Fitting a minibinder to a bacterial DUF3168 protein

A tryptophan sits in a loop of our target, a bacterial DUF3168 domain-containing protein, offering a broad aromatic surface beside a helix rich in small alanines. A 79-residue minibinder is designed against this site. Every structure here is a computer model of the pair, and every binding outcome is a prediction drawn from such models.

The target: MKFEQAEAAVRAYFNTGWAARTPIAWPDVSFTPPNNATWVRFSMKNNDGYQASMGSPGSNRFRRVGMVYIDIFQPAGQGSIDARKKADIAHDIFLANTLPGITFSNINARDIGKDATGAYQWKVSAAFKYDRIA

The starting binder: HEEVALRLDFAARDPSGDLVRFVIDFAEEDPDSYRLVGLSLRDKDGRVLKRMTEREFRRAVRRHPQAAPPALAALRAFS

Computed backbone of the complex, before any changes:
Amino acid sequence: MKFEQAEAAVRAYFNTGWAARTPIAWPDVSFTPPNNATWVRFSMKNNDGYQASMGSPGSNRFRRVGMVYIDIFQPAGQGSIDARKKADIAHDIFLANTLPGITFSNINARDIGKDATGAYQWKVSAAFKYDRIA
Amino acid sequence: HEEVALRLDFAARDPSGDLVRFVIDFAEEDPDSYRLVGLSLRDKDGRVLKRMTEREFRRAVRRHPQAAPPALAALRAFS
Repeated sequence: MKFEQAEAAVRAYFNTGWAARTPIAWPDVSFTPPNNATWVRFSMKNNDGYQASMGSPGSNRFRRVGMVYIDIFQPAGQGSIDARKKADIAHDIFLANTLPGITFSNINARDIGKDATGAYQWKVSAAFKYDRIA
Repeated sequence: HEEVALRLDFAARDPSGDLVRFVIDFAEEDPDSYRLVGLSLRDKDGRVLKRMTEREFRRAVRRHPQAAPPALAALRAFS
């Protein structure tokens, strides 16, 4: 997979499992957070990759790795229970690990606490890996 | 061949609040070479509501602000 293809596939994978439970803030897309409902932010970071095979020009595997993050925000004055429930759902989406060509591992969920606006935050992270054939 | 090697699925809600799915199907011709083989709107259970052309799919998905950005990016990424 090319970088752009892998990102599109991971966005689709999360969007499918999320089943429109909340608004999603996508990278580089205009988004206005709701004042009275839980919402999430999707982000994806590629790390350094490496060559996983050799000796076959045009057919070698180059392994690409990185992290996907789901930041979950529950607005001030609404408590933290929904953010916890949503964190479990996001965690289980990546734990299921059913996206062809991309493997998720080391899925973690972390209580961040309140931000400066009083919104309650959880962060779900998953490591990913996939191959580029070149 | 029409084998689906990768299915991308984008959940949205219709005007009545029911879950619908915009689905993009790709075949893999050669390593890292994908070809679009299907575009559909499906219900929450995966049943086909409508098979679409690319023009129809782009128009339909643009009516759904939450699904449109990732779905349109996917069509671009695999072109």

The binder's first strand lies along target Ala9, Ala12 and Thr16, its second helix runs from target Trp26 to Glu4, and a loop reaches both ends of the target chain. Each trial makes substitutions in the reference, the best binder so far, and is compared with it.

Trial 1 combines D9H, F10W and D32R. In the binder's first strand, Asp9 hydrogen bonds through its backbone to target Thr16, and Phe10 rests on target Ala12. Loop residue Asp32 forms a salt bridge with target Arg132 and hydrogen bonds to the target backbone at Met1 and Ile133. Relative to the reference, predicted binding deteriorates sharply. No reliable complex emerges. Placing a positive charge beside Arg132 is a plausible cause, though the other substitutions may contribute.

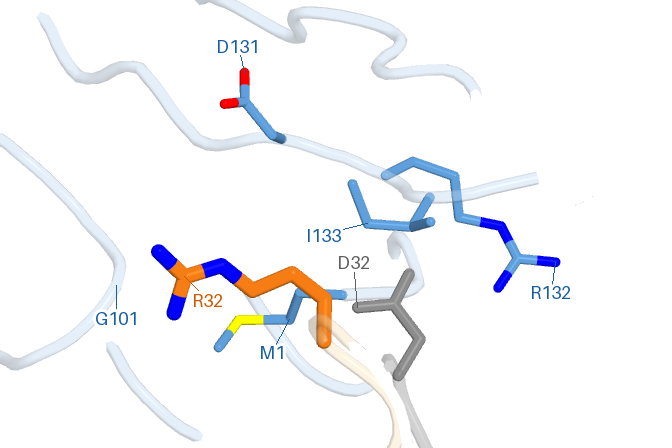
D32R beside target Met1, Arg132 and Ile133, with the old side chain gray, the new one orange and target residues blue. These views use one predicted model apiece and draw its polar contacts as dashes; the discussion ignores those that don't recur across predictions.

Trial 2 makes Y34M in the third strand, where the tyrosine only grazes target Met1 and Gln5. The variant is predicted to be a worse binder than the reference. Its placement is uncertain, and such faint contacts explain little, though the ring may help support the binder's own fold.

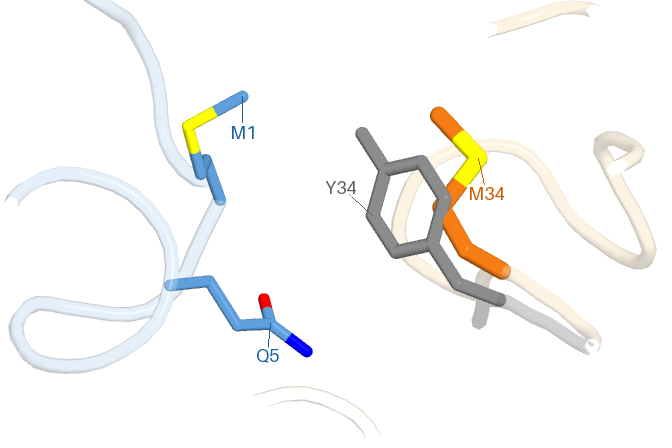
Y34M near target Met1 and Gln5.

Trial 3 brings P31V, Q66N and F78N. Binder Pro31 touches target Ile133, and Phe78 leans on target Gln5. Loop residue Gln66 meets target Pro23 and forms hydrogen bonds with target Ile24 and Trp26. With these substitutions in place, the binder is expected to bind about as well. Val31 keeps its partner, Asn66 keeps the hydrogen bonds and adds one to the backbone of target Thr22, and Asn78 almost loses contact. Gains and losses may cancel, and the reference stays.

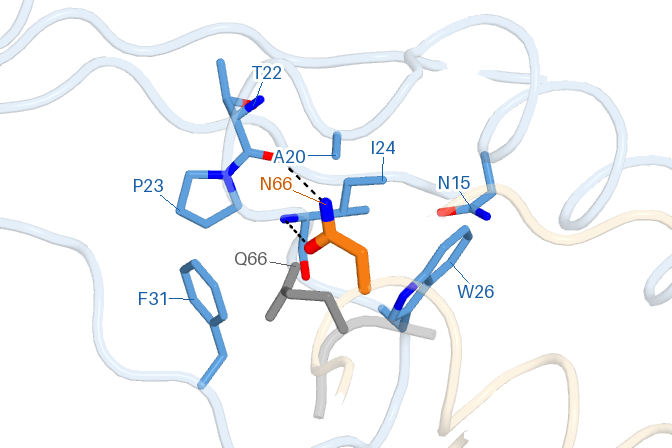
Q66N among target Thr22, Pro23, Ile24 and Trp26.

Trial 4 tries F10Y, A11M and A77S. Binder Phe10 and Ala11 lie against target Ala12 and Ala19, while Ala77, in the second helix, meets target Glu4 and Gln5. For this combination, modelled binding suffers. There is no dependable structure to inspect, but larger strand residues may crowd a close fit.

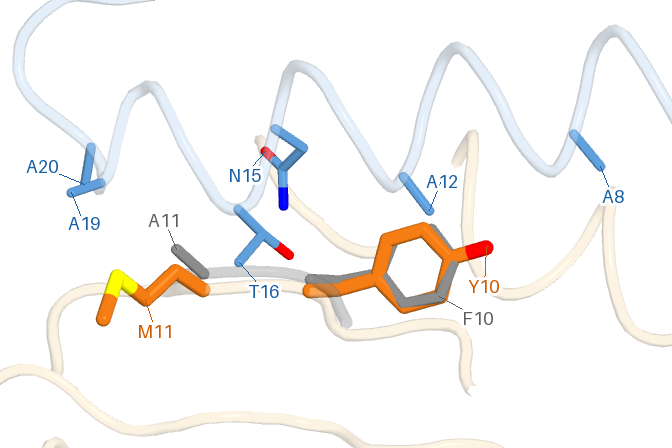
A11M and F10Y near target Ala12, Asn15, Thr16 and Ala19.

Trial 5 makes F78T, replacing the ring that rests on target Gln5. Introduced into the reference, it produces a large predicted loss of binding. The binder finds no convincing position. Losing the ring is probably not the whole story, since asparagine was tolerated here in trial 3. Threonine branches close to the backbone and may suit this helix poorly.

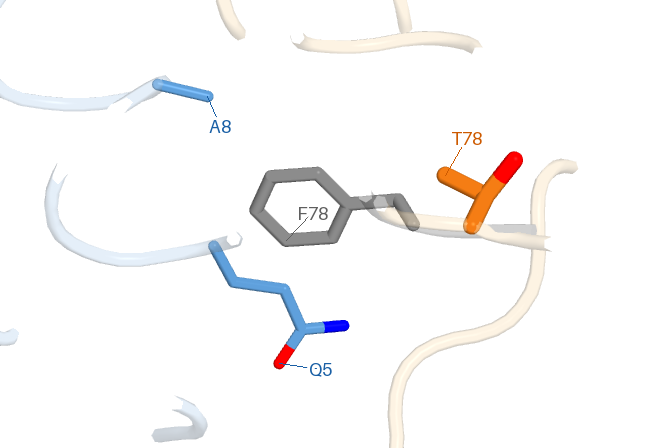
F78T beside target Gln5 and Ala8.

Trial 6 joins R13Q, L19I and D32S. Binder Arg13 and Leu19 touch target Ala20 and Ala19 respectively, and Asp32 links the target's two ends. Compared with the reference, computed binding weakens. The complex is poorly defined. Serine cannot keep the salt bridge to target Arg132, a reasonable suspect that this trial does not isolate.

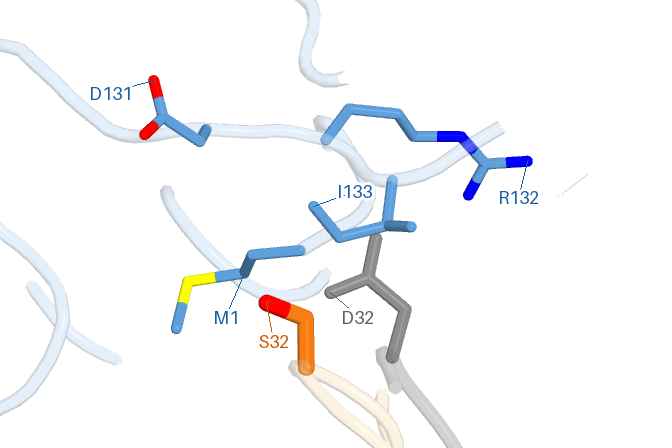
D32S with target Met1, Arg132 and Ile133.

Trial 7 introduces D9P, S16D and Q66A. Binder Asp9 holds target Thr16, loop residue Ser16 has no lasting target contact, and Gln66 engages target Pro23, Ile24 and Trp26. The variant is predicted to be about as good a binder as the reference, which is retained. Pro9 preserves the backbone hydrogen bond, suggesting that the acid is dispensable there. Ala66 trades the glutamine's contacts for a backbone hydrogen bond to target Asn15.

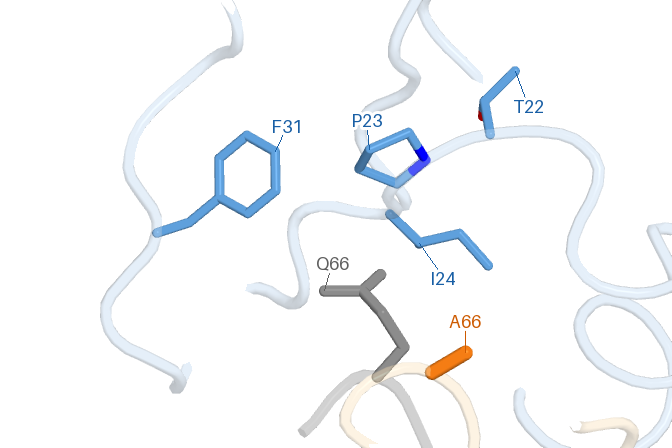
Q66A near target Thr22, Pro23 and Ile24.

Trial 8 makes A74L in the second helix, where the alanine just reaches target Ala8. With leucine in place, expected binding is much the same. Leu74 now sits against that alanine, and binder Phe10 picks up target Asn15. The added contact apparently brings no net benefit, and the substitution is not kept.

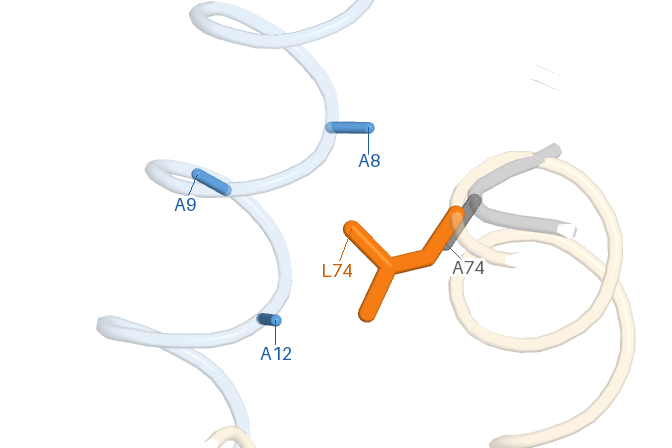
A74L facing target Ala8, Ala9 and Ala12.

Trial 9 combines F10Y, Y34P and A77V. Binder Phe10 covers target Ala12, Tyr34 brushes target Met1 and Gln5, and Ala77 meets target Glu4 and Gln5. Here predicted binding suffers badly. No trustworthy arrangement results. Proline can disrupt a strand and valine is a poor helix former, so the damage may lie partly in the binder's fold.

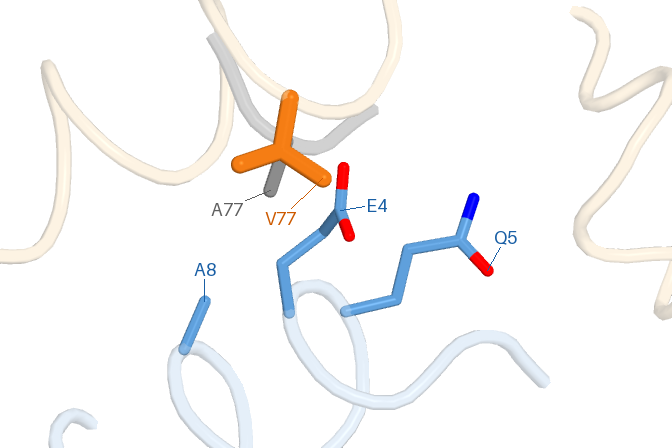
A77V beside target Glu4, Gln5 and Ala8.

Trial 10 tries A11H, P31F and A77R. Binder Ala11 touches target Ala19, Pro31 touches target Ile133, and Ala77 touches target Glu4 and Gln5. Together the substitutions produce a large loss in computed binding. The binder cannot be placed with confidence. All three side chains grow, so crowding is plausible, but no single one can be blamed.

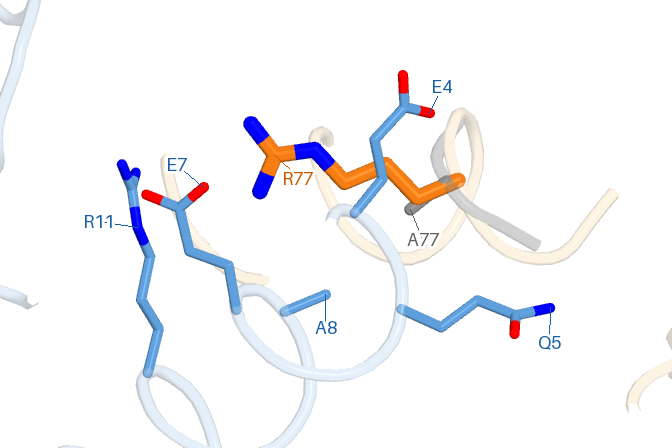
A77R near target Glu4, Gln5, Glu7 and Arg11.

Trial 11 makes Q66A alone, trimming the glutamine that engages target Pro23, Ile24 and Trp26. Relative to the reference, predicted binding improves, and this variant becomes the new reference. Ala66 only skims target Asn15, while binder Asp32 gains packing against target Arg132. These contacts do not readily explain the gain, though the loop may settle more easily with a small residue. The result suggests that D9P, S16D or both offset the benefit in trial 7.

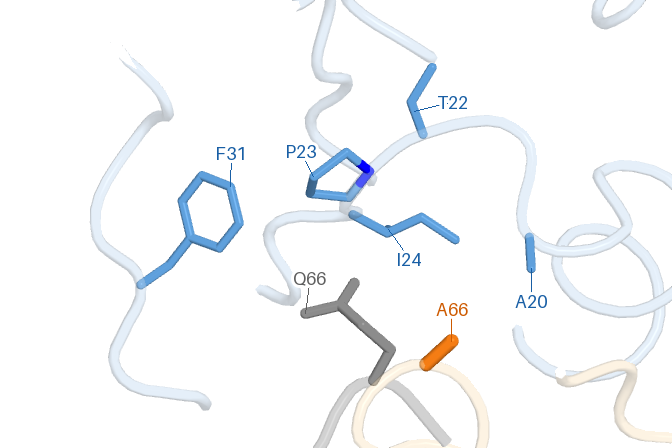
Q66A with target Ala20, Thr22, Pro23 and Ile24.

Trial 12 brings L19V, P31W and P70L. Binder Leu19 rests on target Ala19, Pro31 on target Ile133, and Pro70, early in the second helix, on target Trp26. The variant is predicted to be a far worse binder than the reference. Val19 loses its partner, Trp31 still touches target Ile133, and Leu70 reaches target Arg11 as well as Trp26. Binder Asp32 no longer packs against target Arg132. The lost packing may matter, as may the rigidity the prolines supplied.

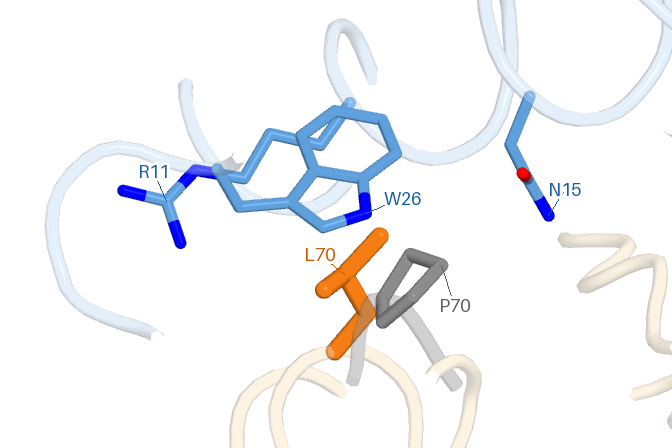
P70L beside target Arg11, Asn15 and Trp26.

Trial 13 makes L8D in the first strand, where leucine covers target Ala9 and Ala12. With aspartate in place, the binder is expected to bind far more weakly. No clear binding position remains. Alanine methyl groups offer a charge nothing in return for shedding water, which probably explains the loss.

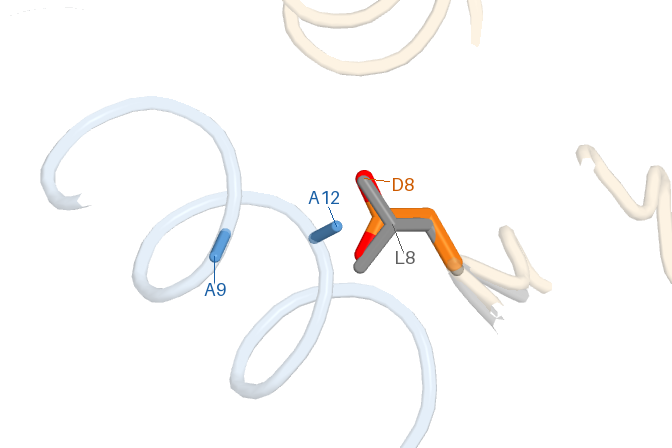
L8D facing target Ala9 and Ala12.

Trial 14 joins F10Y, P31K and P70G, at positions that touch target Ala12, Ile133 and Trp26 respectively. For this set, modelled binding suffers heavily. The complex is too uncertain to read. Glycine may loosen the helix and leave the target tryptophan less covered. F10Y is again part of a losing combination, but it has not been tested alone.

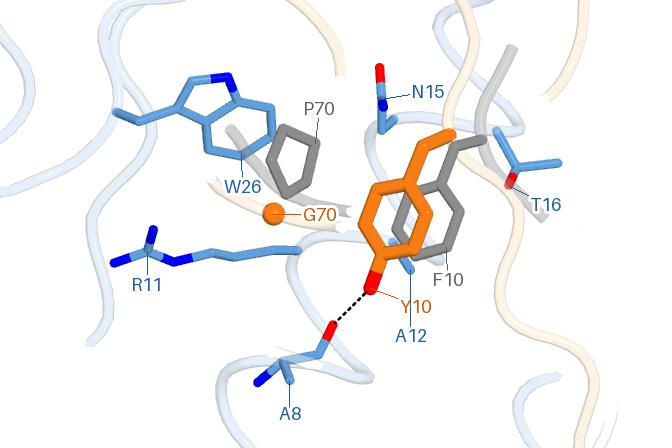
F10Y and P70G near target Arg11, Ala12, Asn15 and Trp26.

Trial 15 makes A73Y in the second helix, where the alanine hardly reaches target Ala8. Introduced into the reference, it produces a large predicted gain in binding and is carried forward. Tyr73 lies against target Glu7, Ala8 and Arg11, although binder Ala77 loses contact with target Gln5. The ring probably fills open space above the small target alanine, with the carbon stems of the glutamate and arginine providing walls.

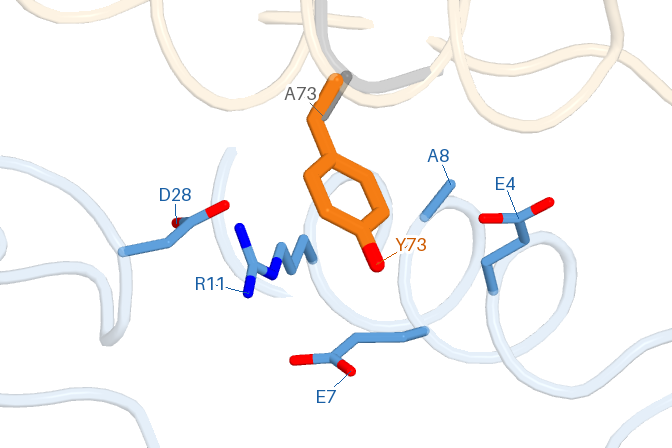
A73Y among target Glu7, Ala8 and Arg11.

Trial 16 changes the binder's sheet with R21Y, Y34W and V37I. Arg21 and Val37 make no consistent target contact, and Tyr34 lightly touches target Met1 and Gln5. Compared with the reference, computed binding improves, and all three are kept. Tyr21 now rests on target Thr16, Trp34 remains marginal and Ile37 stays off the interface, while binder Ala11 loses target Ala19. The new tyrosine contact is the most visible explanation, but the credit cannot be divided.

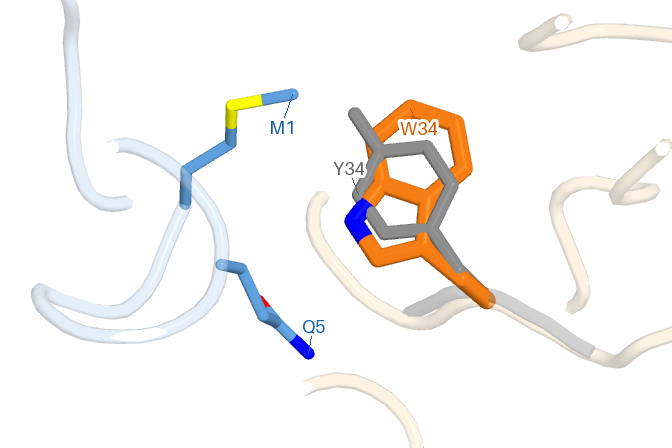
Y34W near target Met1 and Gln5.

Trial 17 tries W34Y, H64Y and A66G. Binder Trp34 grazes target Met1 and Gln5, loop residue His64 has no regular target partner, and Ala66 now hydrogen bonds through its backbone to target Asn15. The variant is predicted to be a worse binder than the reference. Contacts at those positions are unchanged, but binder Pro70 loses target Arg11. A looser glycine loop or the smaller ring at position 34 could be responsible.

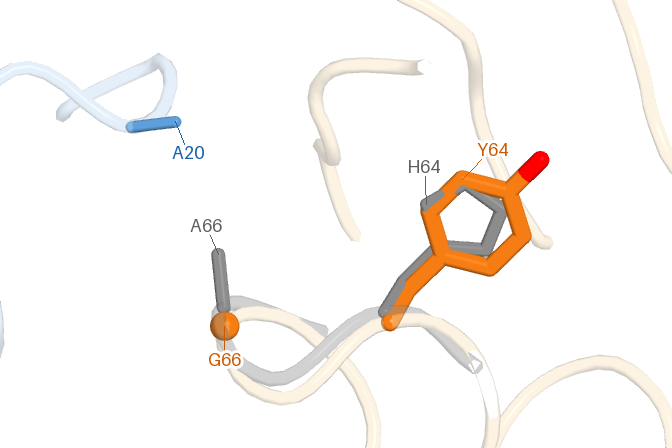
A66G and H64Y with target Ala20.

Trial 18 makes F10M, where the phenylalanine covers target Ala12 and hydrogen bonds through its backbone to target Thr16. With methionine in place, the binder is expected to bind far more weakly. It has no reliable placement. Methionine is also hydrophobic, so the ring's flat, rigid shape is probably what matters.

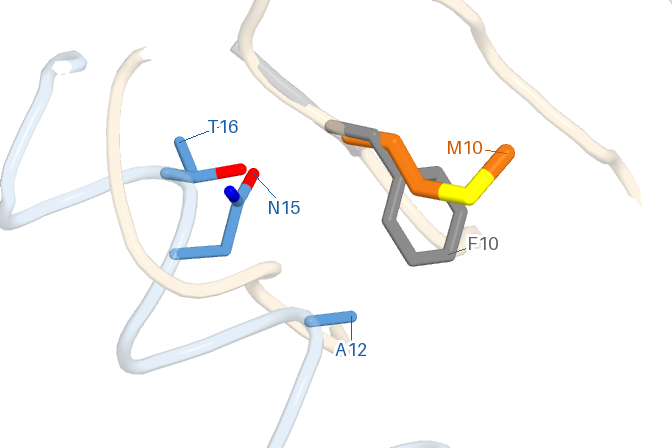
F10M, laid onto the earlier design's pose, beside target Ala12, Asn15 and Thr16.

The best design overall comes from trial 16. It carries R21Y, Y34W, V37I, Q66A and A73Y, and is predicted to bind far better than the start, with a confidently modelled interface.

The final binder: HEEVALRLDFAARDPSGDLVYFVIDFAEEDPDSWRLIGLSLRDKDGRVLKRMTEREFRRAVRRHPAAAPPALYALRAFS

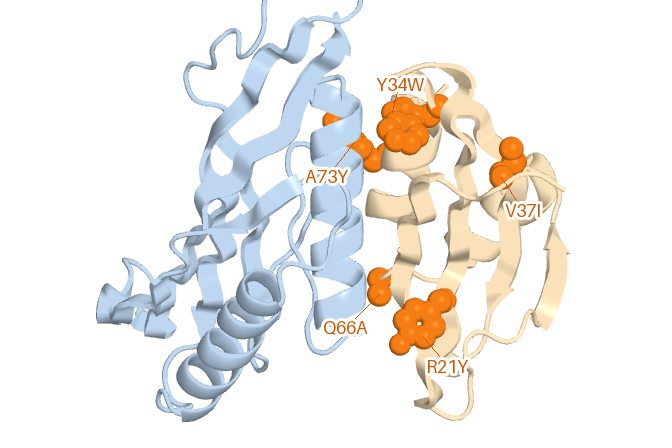
The final complex, with the target pale blue, the binder pale orange and side chains that differ from the start as orange spheres.

For this target, the predictions favor a binder that covers the helix's alanines with well-fitted, largely nonpolar side chains. Binder Leu8 and Phe10 cover the patch at target Ala9 and Ala12, and Tyr73, the clearest single gain, lies across target Glu7, Ala8 and Arg11. Backbone hydrogen bonds from binder positions 9 to 11 hold target Asn15 and Thr16. Around that center, the favored design keeps Pro69 and Pro70 against target Trp26, an acidic Asp32 beside target Arg132 and a small alanine at binder position 66. Aromatic residues at binder positions 21 and 34 also look useful, though they improved the design only as part of a group.

The predictions argue against aspartate at binder position 8, methionine at 10 or 34, and threonine at 78. More tentatively, since the evidence comes from combined substitutions, they discourage removing the acid at 32, replacing Pro70, or enlarging the side chains at 10, 11 and 77.